# Designing a minibinder against a DEAD box helicase RNA-binding domain

The target was the RNA-binding domain of a DbpA/CsdA DEAD box helicase from unclassified Chloroflexota: MIRLKMSTGKYHGVRPNDVVGMIAYHADIPGNTIGKIRIEDKHTLVDIPEQFVEKVLAKNGDYRIGKHKFALERA

The starting binder had 92 residues: GELKVYNFKFEAVHKLEGGEYQLFLDIYDEKGKKVAFGFLFVDKNDNIDLDFFPSKKKDFPEDEFKKIIPSEELRERVLKEAKELLEEIKSR

Co-folded model of the target and the binder:
């Protein structure tokens, strides 16, 4: 598992369910392969299997929750 | 369309710090094909958020993100079994 980070969190209304659905949908990976998601006040951490990290990062620019776009990067 | 379901199976449970949990389940049709997955987040006060998602993007041709809306019966069955599983885990 590789930990990724995004600069949105509880302050922005992010739920773990939103992170799972958005990543699985855009990156086209099996949702149940997504690891632990930690929603902190101003950022979120999500664990992704190493084999899928590049697919997930390649879809930066497409991710959004509500009106807030976000990008993932290695933590 | 309404999701046609034969069975479901919890595949992963993640215990987080602070008494939170993340549960993944797969949902199967009568032929044993995985047709959807579910995700439950359980907060420290035992409030549960449950959502269902398509299992593969190719099986969901719309160009926008969309959750699957389960039948009331499916949702209630999943929630009941999730609560039973969580009680078992907490009793250890």
């Amino acid at each position: 598992m590789i930990r990724l980070k995004m600069s949105t969190g509880k302050y922005h209304g992010v739920r773990p369910n939103d992170v799972v659905g958005m990543i699985a949908y855009h990156a086209d990976i099996p949702g149940n392969t997504i690891g632990k998601i930690r929603i902190e006040d101003k950022h979120t951490l999500v664990d992704i299997p190493e084999q899928f990290v590049e697919k997930v990062l390649a879809k930066n620019g497409d991710y959004r929750i509500g009106k807030h776009k976000f990008a993932l990067e290695r933590a | 369309g309404e999701l046609k379901v034969y069975n479901f199976k919890f595949e992963a449970v993640h215990k987080l710090e602070g008494g939170e949990y993340q549960l993944f389940l797969d949902i199967y049709d009568e032929k044993g094909k995985k047709v959807a997955f579910g995700f439950l987040f359980v907060d420290k006060n035992d409030n549960i958020d449950l959502d269902f998602f398509p299992s593969k993007k190719k099986d969901f041709p719309e160009d926008e993100f969309k959750k699957i809306i389960p039948s009331e019966e499916l949702r209630e069955r999943v929630l009941k079994e999730a609560k039973e599983l969580l009680e078992e885990i907490k009793s250890r």

The site comprised the target's helical stretch from Pro16 to His26, the segment from Asp28 to Ile34, a strand from Gly35 to Arg38, and the loop residues Arg15 and Arg64. The binder met it with a four-stranded sheet and nearby loops. All structures and binding effects here were computed, not observed in experiments.

Each trial mutated the best binder so far, the current lead, and only predicted improvements were carried forward.

## Trial 1

Provided leucine 16 to isoleucine, serine 55 to tyrosine and proline 70 to valine were present, the binder's hold was predicted to tighten. This became the current lead. Binder Ile16, on the first strand, packed against target Lys36 as leucine had. Neither loop position touched the target steadily before or after, so the contacts left the gain unexplained.

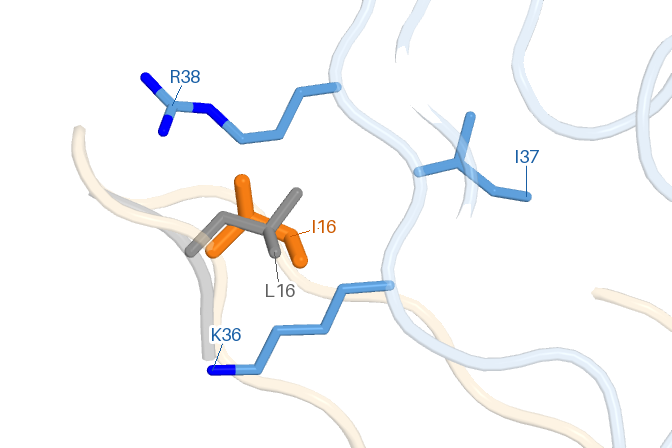
Leucine 16 to isoleucine near target Lys36, with the old side chain gray, the new one orange and target residues blue. Only one of the repeated predictions is pictured each time, with dashes for its possible hydrogen bonds; the text goes by what most predictions agree on, which may be fewer bonds.

## Trial 2

For phenylalanine 37 to tyrosine, aspartate 51 to alanine and phenylalanine 53 to serine, predicted binding went down sharply, leaving no reliable pose. Binder Phe37 had covered target Val20, Ala24 and Gly31, and binder Phe53 had lain on target Gly21. Binder Asp51 had paired with target Arg15 and hydrogen-bonded to target Asn17. Shrinking positions 51 and 53 probably removed both polar and nonpolar support.

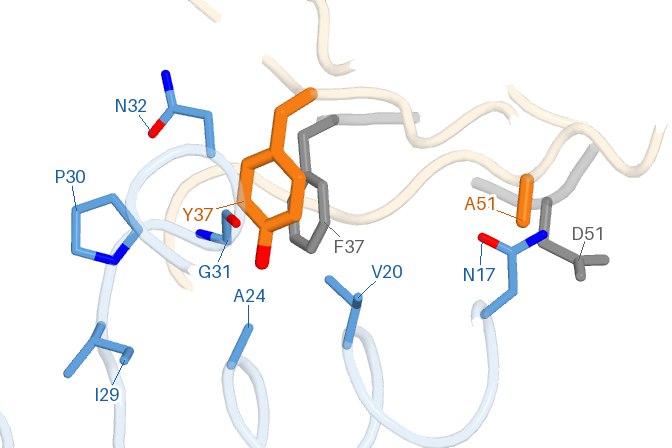
Phenylalanine 37 to tyrosine and aspartate 51 to alanine near target Asn17, Val20 and Gly31.

## Trial 3

Phenylalanine 39 to arginine, phenylalanine 53 to glutamine and lysine 57 to glutamine seemed to hurt predicted binding badly, and the placement became uncertain. Binder Phe39, on the third strand, had rested against target Pro16, Asn17, Val20 and Ile37. Polar replacements for both rings plausibly suited this largely nonpolar patch poorly.

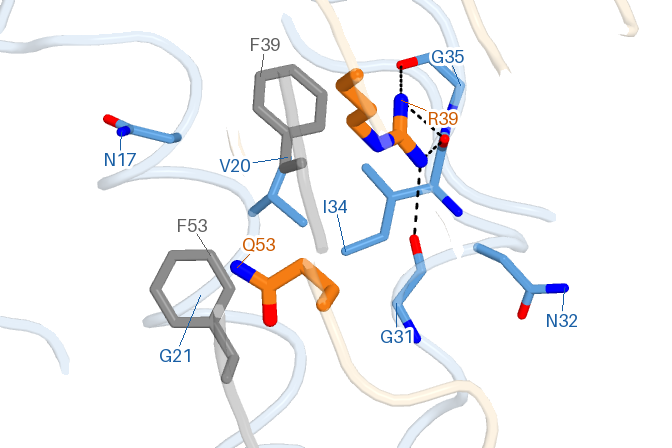
Phenylalanine 39 to arginine and phenylalanine 53 to glutamine near target Val20 and Gly21.

## Trial 4

The variant with glutamine 22 to phenylalanine, aspartate 49 to tyrosine and lysine 57 to valine was likely far looser than the current lead, with no dependable modelled pose. Binder Gln22 had hydrogen-bonded to the target's Ile37 backbone, which a phenyl ring cannot do. Tyrosine also lacked the charge that had paired binder Asp49 with target Arg15.

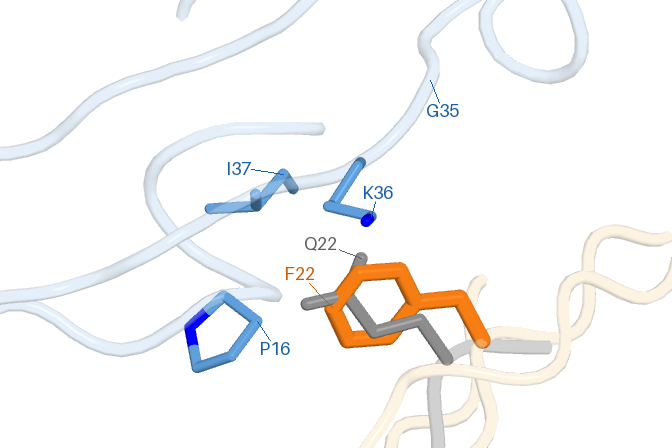
Glutamine 22 to phenylalanine beside target Lys36 and Ile37.

## Trial 5

Phenylalanine 37 to tyrosine, phenylalanine 53 to methionine and lysine 67 to tryptophan left predicted binding about unchanged, so the current lead stayed. Binder Tyr37 traded target Val20 and Ala24 for Pro30 and Asn32, and hydrogen-bonded to the target's Gly31 backbone. Binder Met53 covered target Gly21, Ala24 and Tyr25. Binder Trp67 met target Asn17, replacing a positive charge near target Arg15. Tyr37 was thus tolerated here, which pointed toward positions 51 and 53 in trial 2.

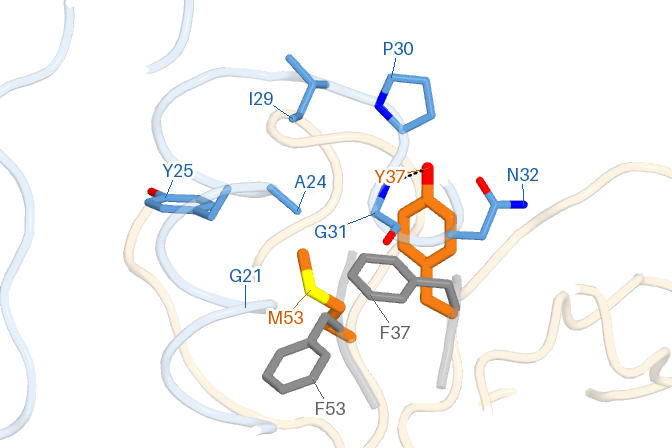
Phenylalanine 37 to tyrosine and phenylalanine 53 to methionine near target Gly21, Tyr25 and Gly31.

## Trial 6

With glutamine 22 to lysine, glutamate 62 to alanine and lysine 67 to arginine introduced, predicted affinity fell steeply. Binder Lys22 bonded to the target's backbone at Gly35 instead of Ile37, and binder His14 and Ile16 left target Lys36. Binder Ala62 lost a backbone hydrogen bond with target Tyr25. Binder Arg67 paired with target Asp18 but remained near target Arg15. A weaker grip on the target's strand may have mattered most.

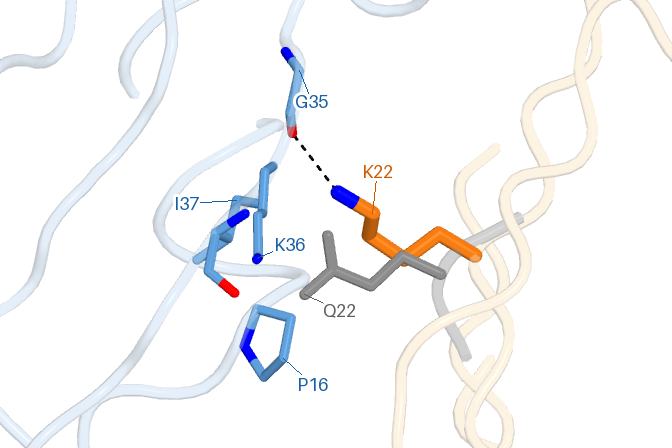
Glutamine 22 to lysine beside target Gly35 and Ile37.

## Trial 7

Given alanine 12 to lysine, phenylalanine 41 to asparagine and phenylalanine 65 to glutamate, the hold was expected to tighten. This became the current lead. Where alanine had made no steady contact, binder Lys12 hydrogen-bonded to the backbone of target Asn32 and Ile34. Binder Asn41 still touched target Pro16, while binder Glu65 gave up packing on target Gly21, Met22 and Tyr25. The lysine's reach offered a plausible explanation, though it was never tested alone.

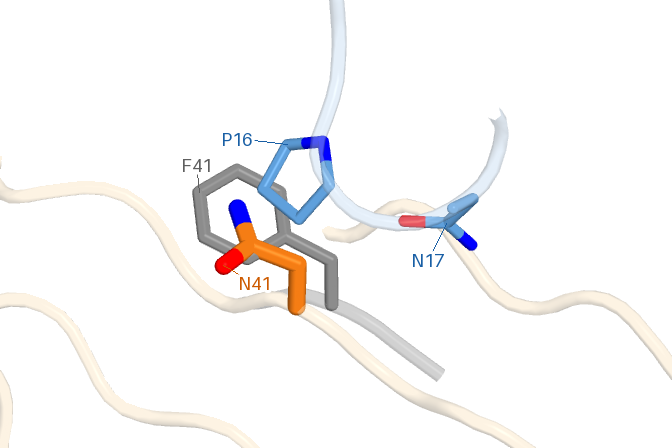
Phenylalanine 41 to asparagine near target Pro16 and Asn17.

## Trial 8

Under phenylalanine 24 to leucine, phenylalanine 53 to valine and lysine 66 to methionine, computed binding dropped heavily and no trustworthy pose emerged. Binder Phe24 had packed against target Asn32 and Ile34, and binder Lys66 against target Met22 and Tyr25. The smaller side chains at 24 and 53 stayed hydrophobic but perhaps could not reach the surface.

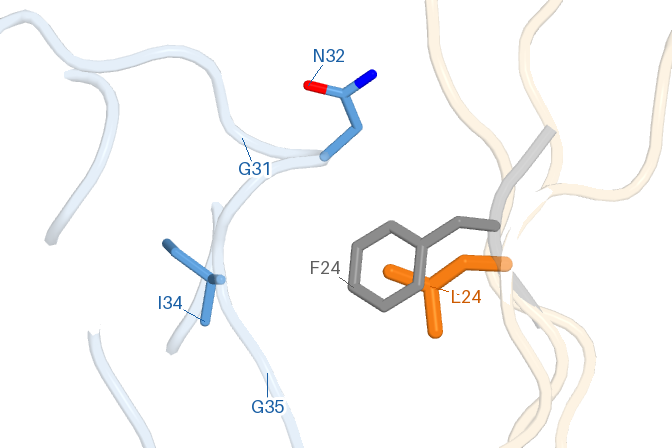
Phenylalanine 24 to leucine near target Asn32 and Ile34.

## Trial 9

Phenylalanine 37 to histidine, aspartate 49 to glutamate and phenylalanine 60 to arginine appeared very harmful to predicted binding. Binder His37 kept only target Gly31, and binder Arg60 lost the ring's contact with target Ala24 and Tyr25. Binder Glu49 preserved the salt bridge to target Arg15, making lost packing the likelier cause.

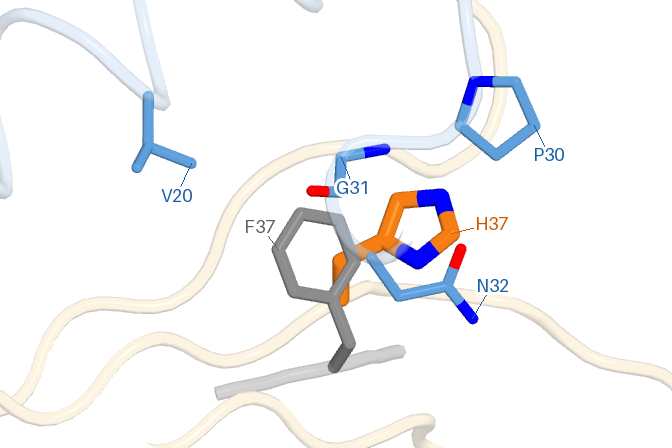
Phenylalanine 37 to histidine near target Val20 and Gly31.

## Trial 10

Lysine 12 to glutamine, phenylalanine 37 to threonine and leucine 50 to glutamine gave a binder predicted to be looser than the current lead. Binder Gln12 kept the lysine's backbone bonds, and position 50 only grazed target Asn17 either way. Binder Thr37 bonded to the target's Asn32 backbone but lost target Val20, possibly a poor exchange.

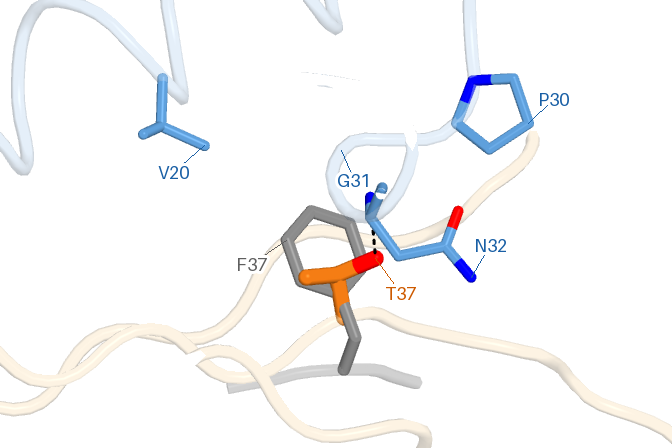
Phenylalanine 37 to threonine near target Val20 and Asn32.

## Trial 11

Glutamate 17 to methionine, leucine 50 to phenylalanine and aspartate 51 to threonine greatly weakened modelled binding. Binder Met17 lost the loop's salt bridge with target Arg38. Binder Thr51 still hydrogen-bonded to target Asn17 but no longer packed against it, and binder Phe50 hardly reached it. Removing two acids near a site flanked by arginines probably hurt.

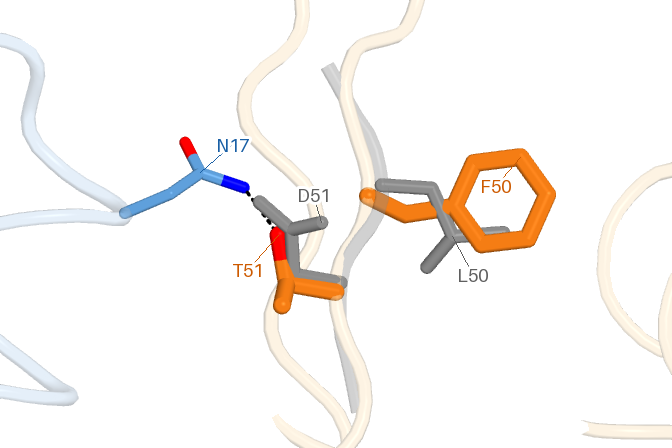
Aspartate 51 to threonine and leucine 50 to phenylalanine near target Asn17.

## Trial 12

With histidine 14 to arginine, isoleucine 16 to glycine and phenylalanine 60 to alanine in place, predicted affinity fell. Binder Arg14 bonded to the backbone of target Ile34 and Gly35, but neither it nor binder Gly16 covered target Lys36. Binder Gln22 also left target Ile37, and binder Ala60 kept target Tyr25 but lost Ala24. The new bonds apparently did not compensate.

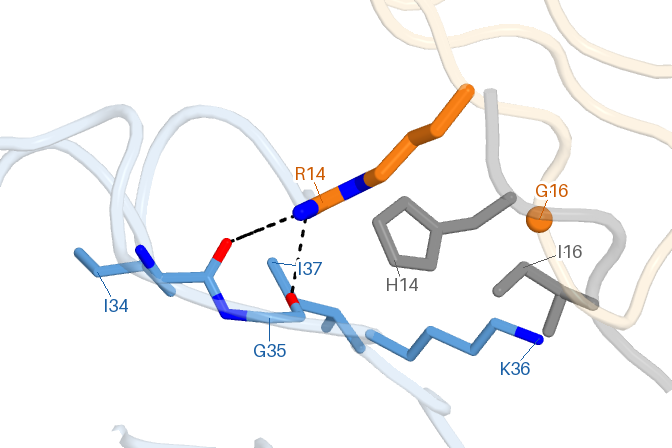
Histidine 14 to arginine and isoleucine 16 to glycine along target Ile34 to Ile37.

## Trial 13

Once phenylalanine 39 to asparagine, lysine 57 to glutamate and phenylalanine 60 to isoleucine were present, the predicted hold loosened drastically and the pose became unreliable. Asparagine likely covered the target's Pro16 and Val20 patch poorly. Binder Lys57 had lain against target Tyr25 and Asp28, so glutamate there might have been repelled by the aspartate.

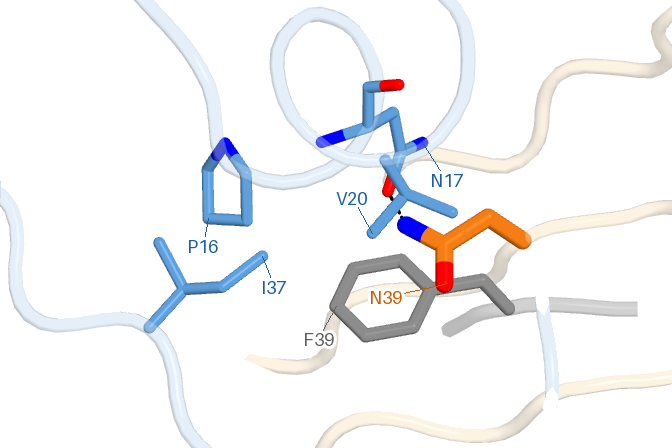
Phenylalanine 39 to asparagine near target Pro16, Asn17 and Val20.

## Trial 14

For lysine 12 to asparagine, aspartate 26 to serine and glutamate 64 to alanine, expected binding went down. Binder Asn12 and Ser26 lost their hydrogen bonds and only brushed target Asn32, presumably being too short. Binder Ala64 gave up a salt bridge with target Arg64.

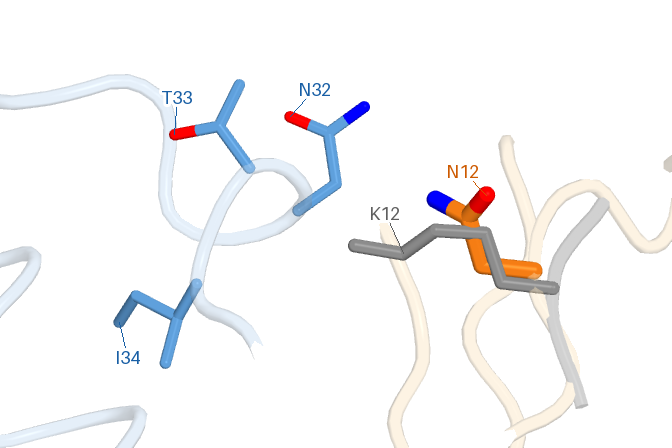
Lysine 12 to asparagine near target Asn32 and Ile34.

## Trial 15

Glutamine 22 to arginine, phenylalanine 37 to glutamate and lysine 66 to isoleucine looked severely damaging to predicted binding. The binder adopted a different pose. Its Arg22 bonded to the backbone of target Gly31, Ile34 and Gly35, its Glu37 paired with target Arg15, and its Ile66 made no steady contact. These new polar contacts seemingly could not replace the original fit.

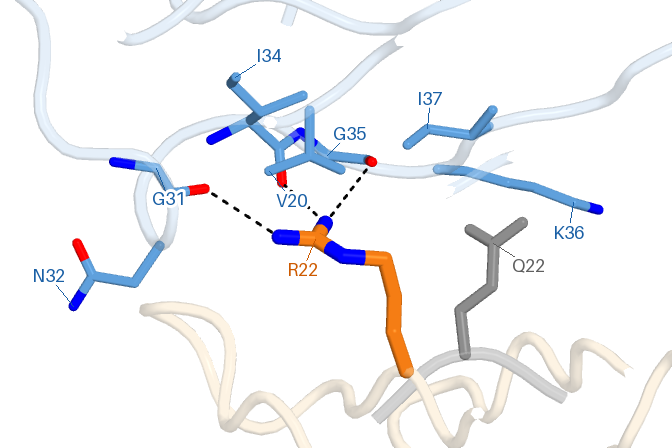
Glutamine 22 to arginine near target Gly31, Ile34 and Gly35.

## Trial 16

The binder carrying phenylalanine 24 to tyrosine, phenylalanine 60 to methionine and isoleucine 68 to glutamine was computed to be looser than the current lead. Its Tyr24 added packing and bonded to the backbone of target Ile34 and Gly35, while position 68 stayed clear of the target. Binder Met60 lost target Ala24 and Tyr25, and binder Phe53 left target Val20, perhaps outweighing those gains.

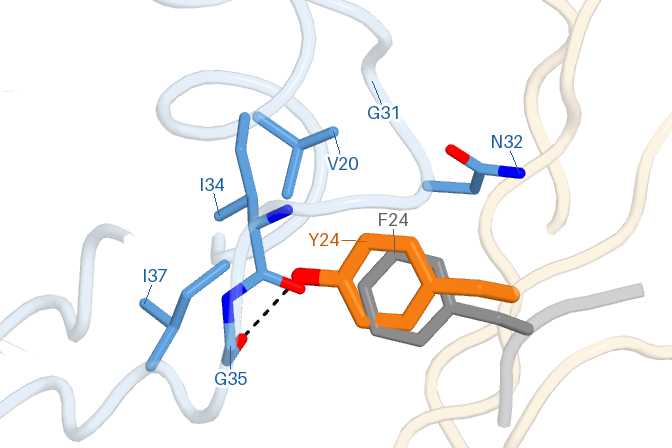
Phenylalanine 24 to tyrosine near target Ile34 and Gly35.

## Trial 17

Valine 5 to proline, isoleucine 16 to leucine and glutamine 22 to arginine strongly weakened predicted binding, with no credible placement. Binder Val5 had made no steady contact, and leucine 16 had packed against target Lys36 in the starting design. That cast suspicion on arginine 22, although proline could have disturbed the fold.

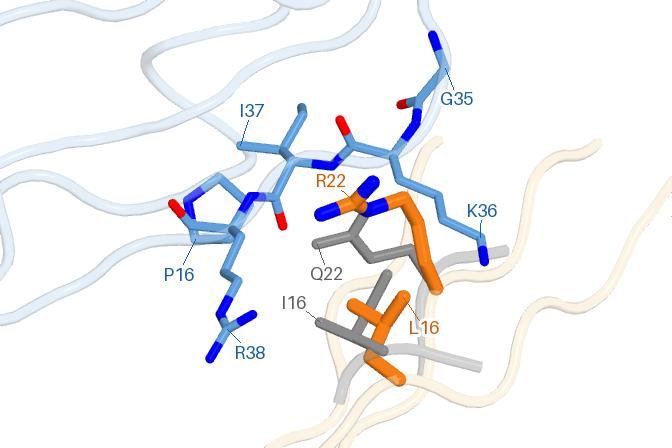
Glutamine 22 to arginine and isoleucine 16 to leucine, overlaid on the earlier design's pose near target Lys36 and Ile37.

## What the predictions favored

The best design came from trial 7 and retained the trial 1 mutations. It was predicted to bind far better than the start, with a confidently modelled interface.

Its sequence was: GELKVYNFKFEKVHKIEGGEYQLFLDIYDEKGKKVAFGFLNVDKNDNIDLDFFPYKKKDFPEDEEKKIIVSEELRERVLKEAKELLEEIKSR

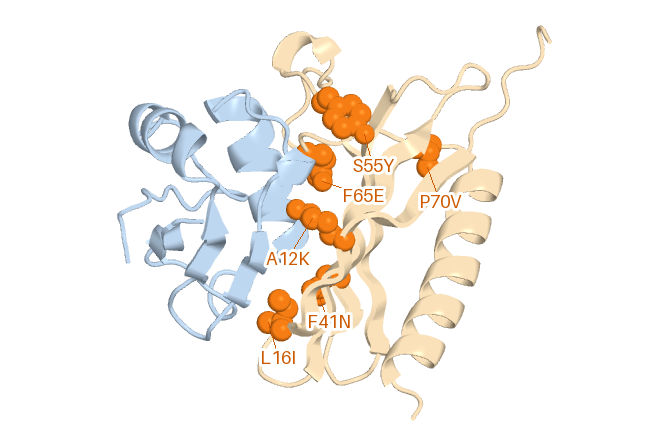
The final complex, with the target pale blue, the binder pale orange and side chains differing from the start as orange spheres.

Mutations always came in groups, so single-position preferences remained inferences. The predictions favored large nonpolar side chains over the target's helix and adjoining segment: binder Phe24, Phe37, Phe39, Phe53 and Phe60. Tyrosine 37 and methionine 53 were tolerated in one combination.

Along the target's exposed backbone, they favored binder Gln22 at target Ile37 and a long hydrogen-bond donor at binder position 12. Binder His14 and Ile16 covered target Lys36, Asp26 bonded to target Asn32, and Asp51 to target Asn17. At the rim, binder Glu17, Asp49 and Glu64 paired with target Arg38, Arg15 and Arg64 respectively, while binder Lys57 lay beside target Asp28.

The predictions argued against replacing binder Gln22 or Lys57, removing those acids, or trading the five rings for small or charged residues, even when new hydrogen bonds appeared.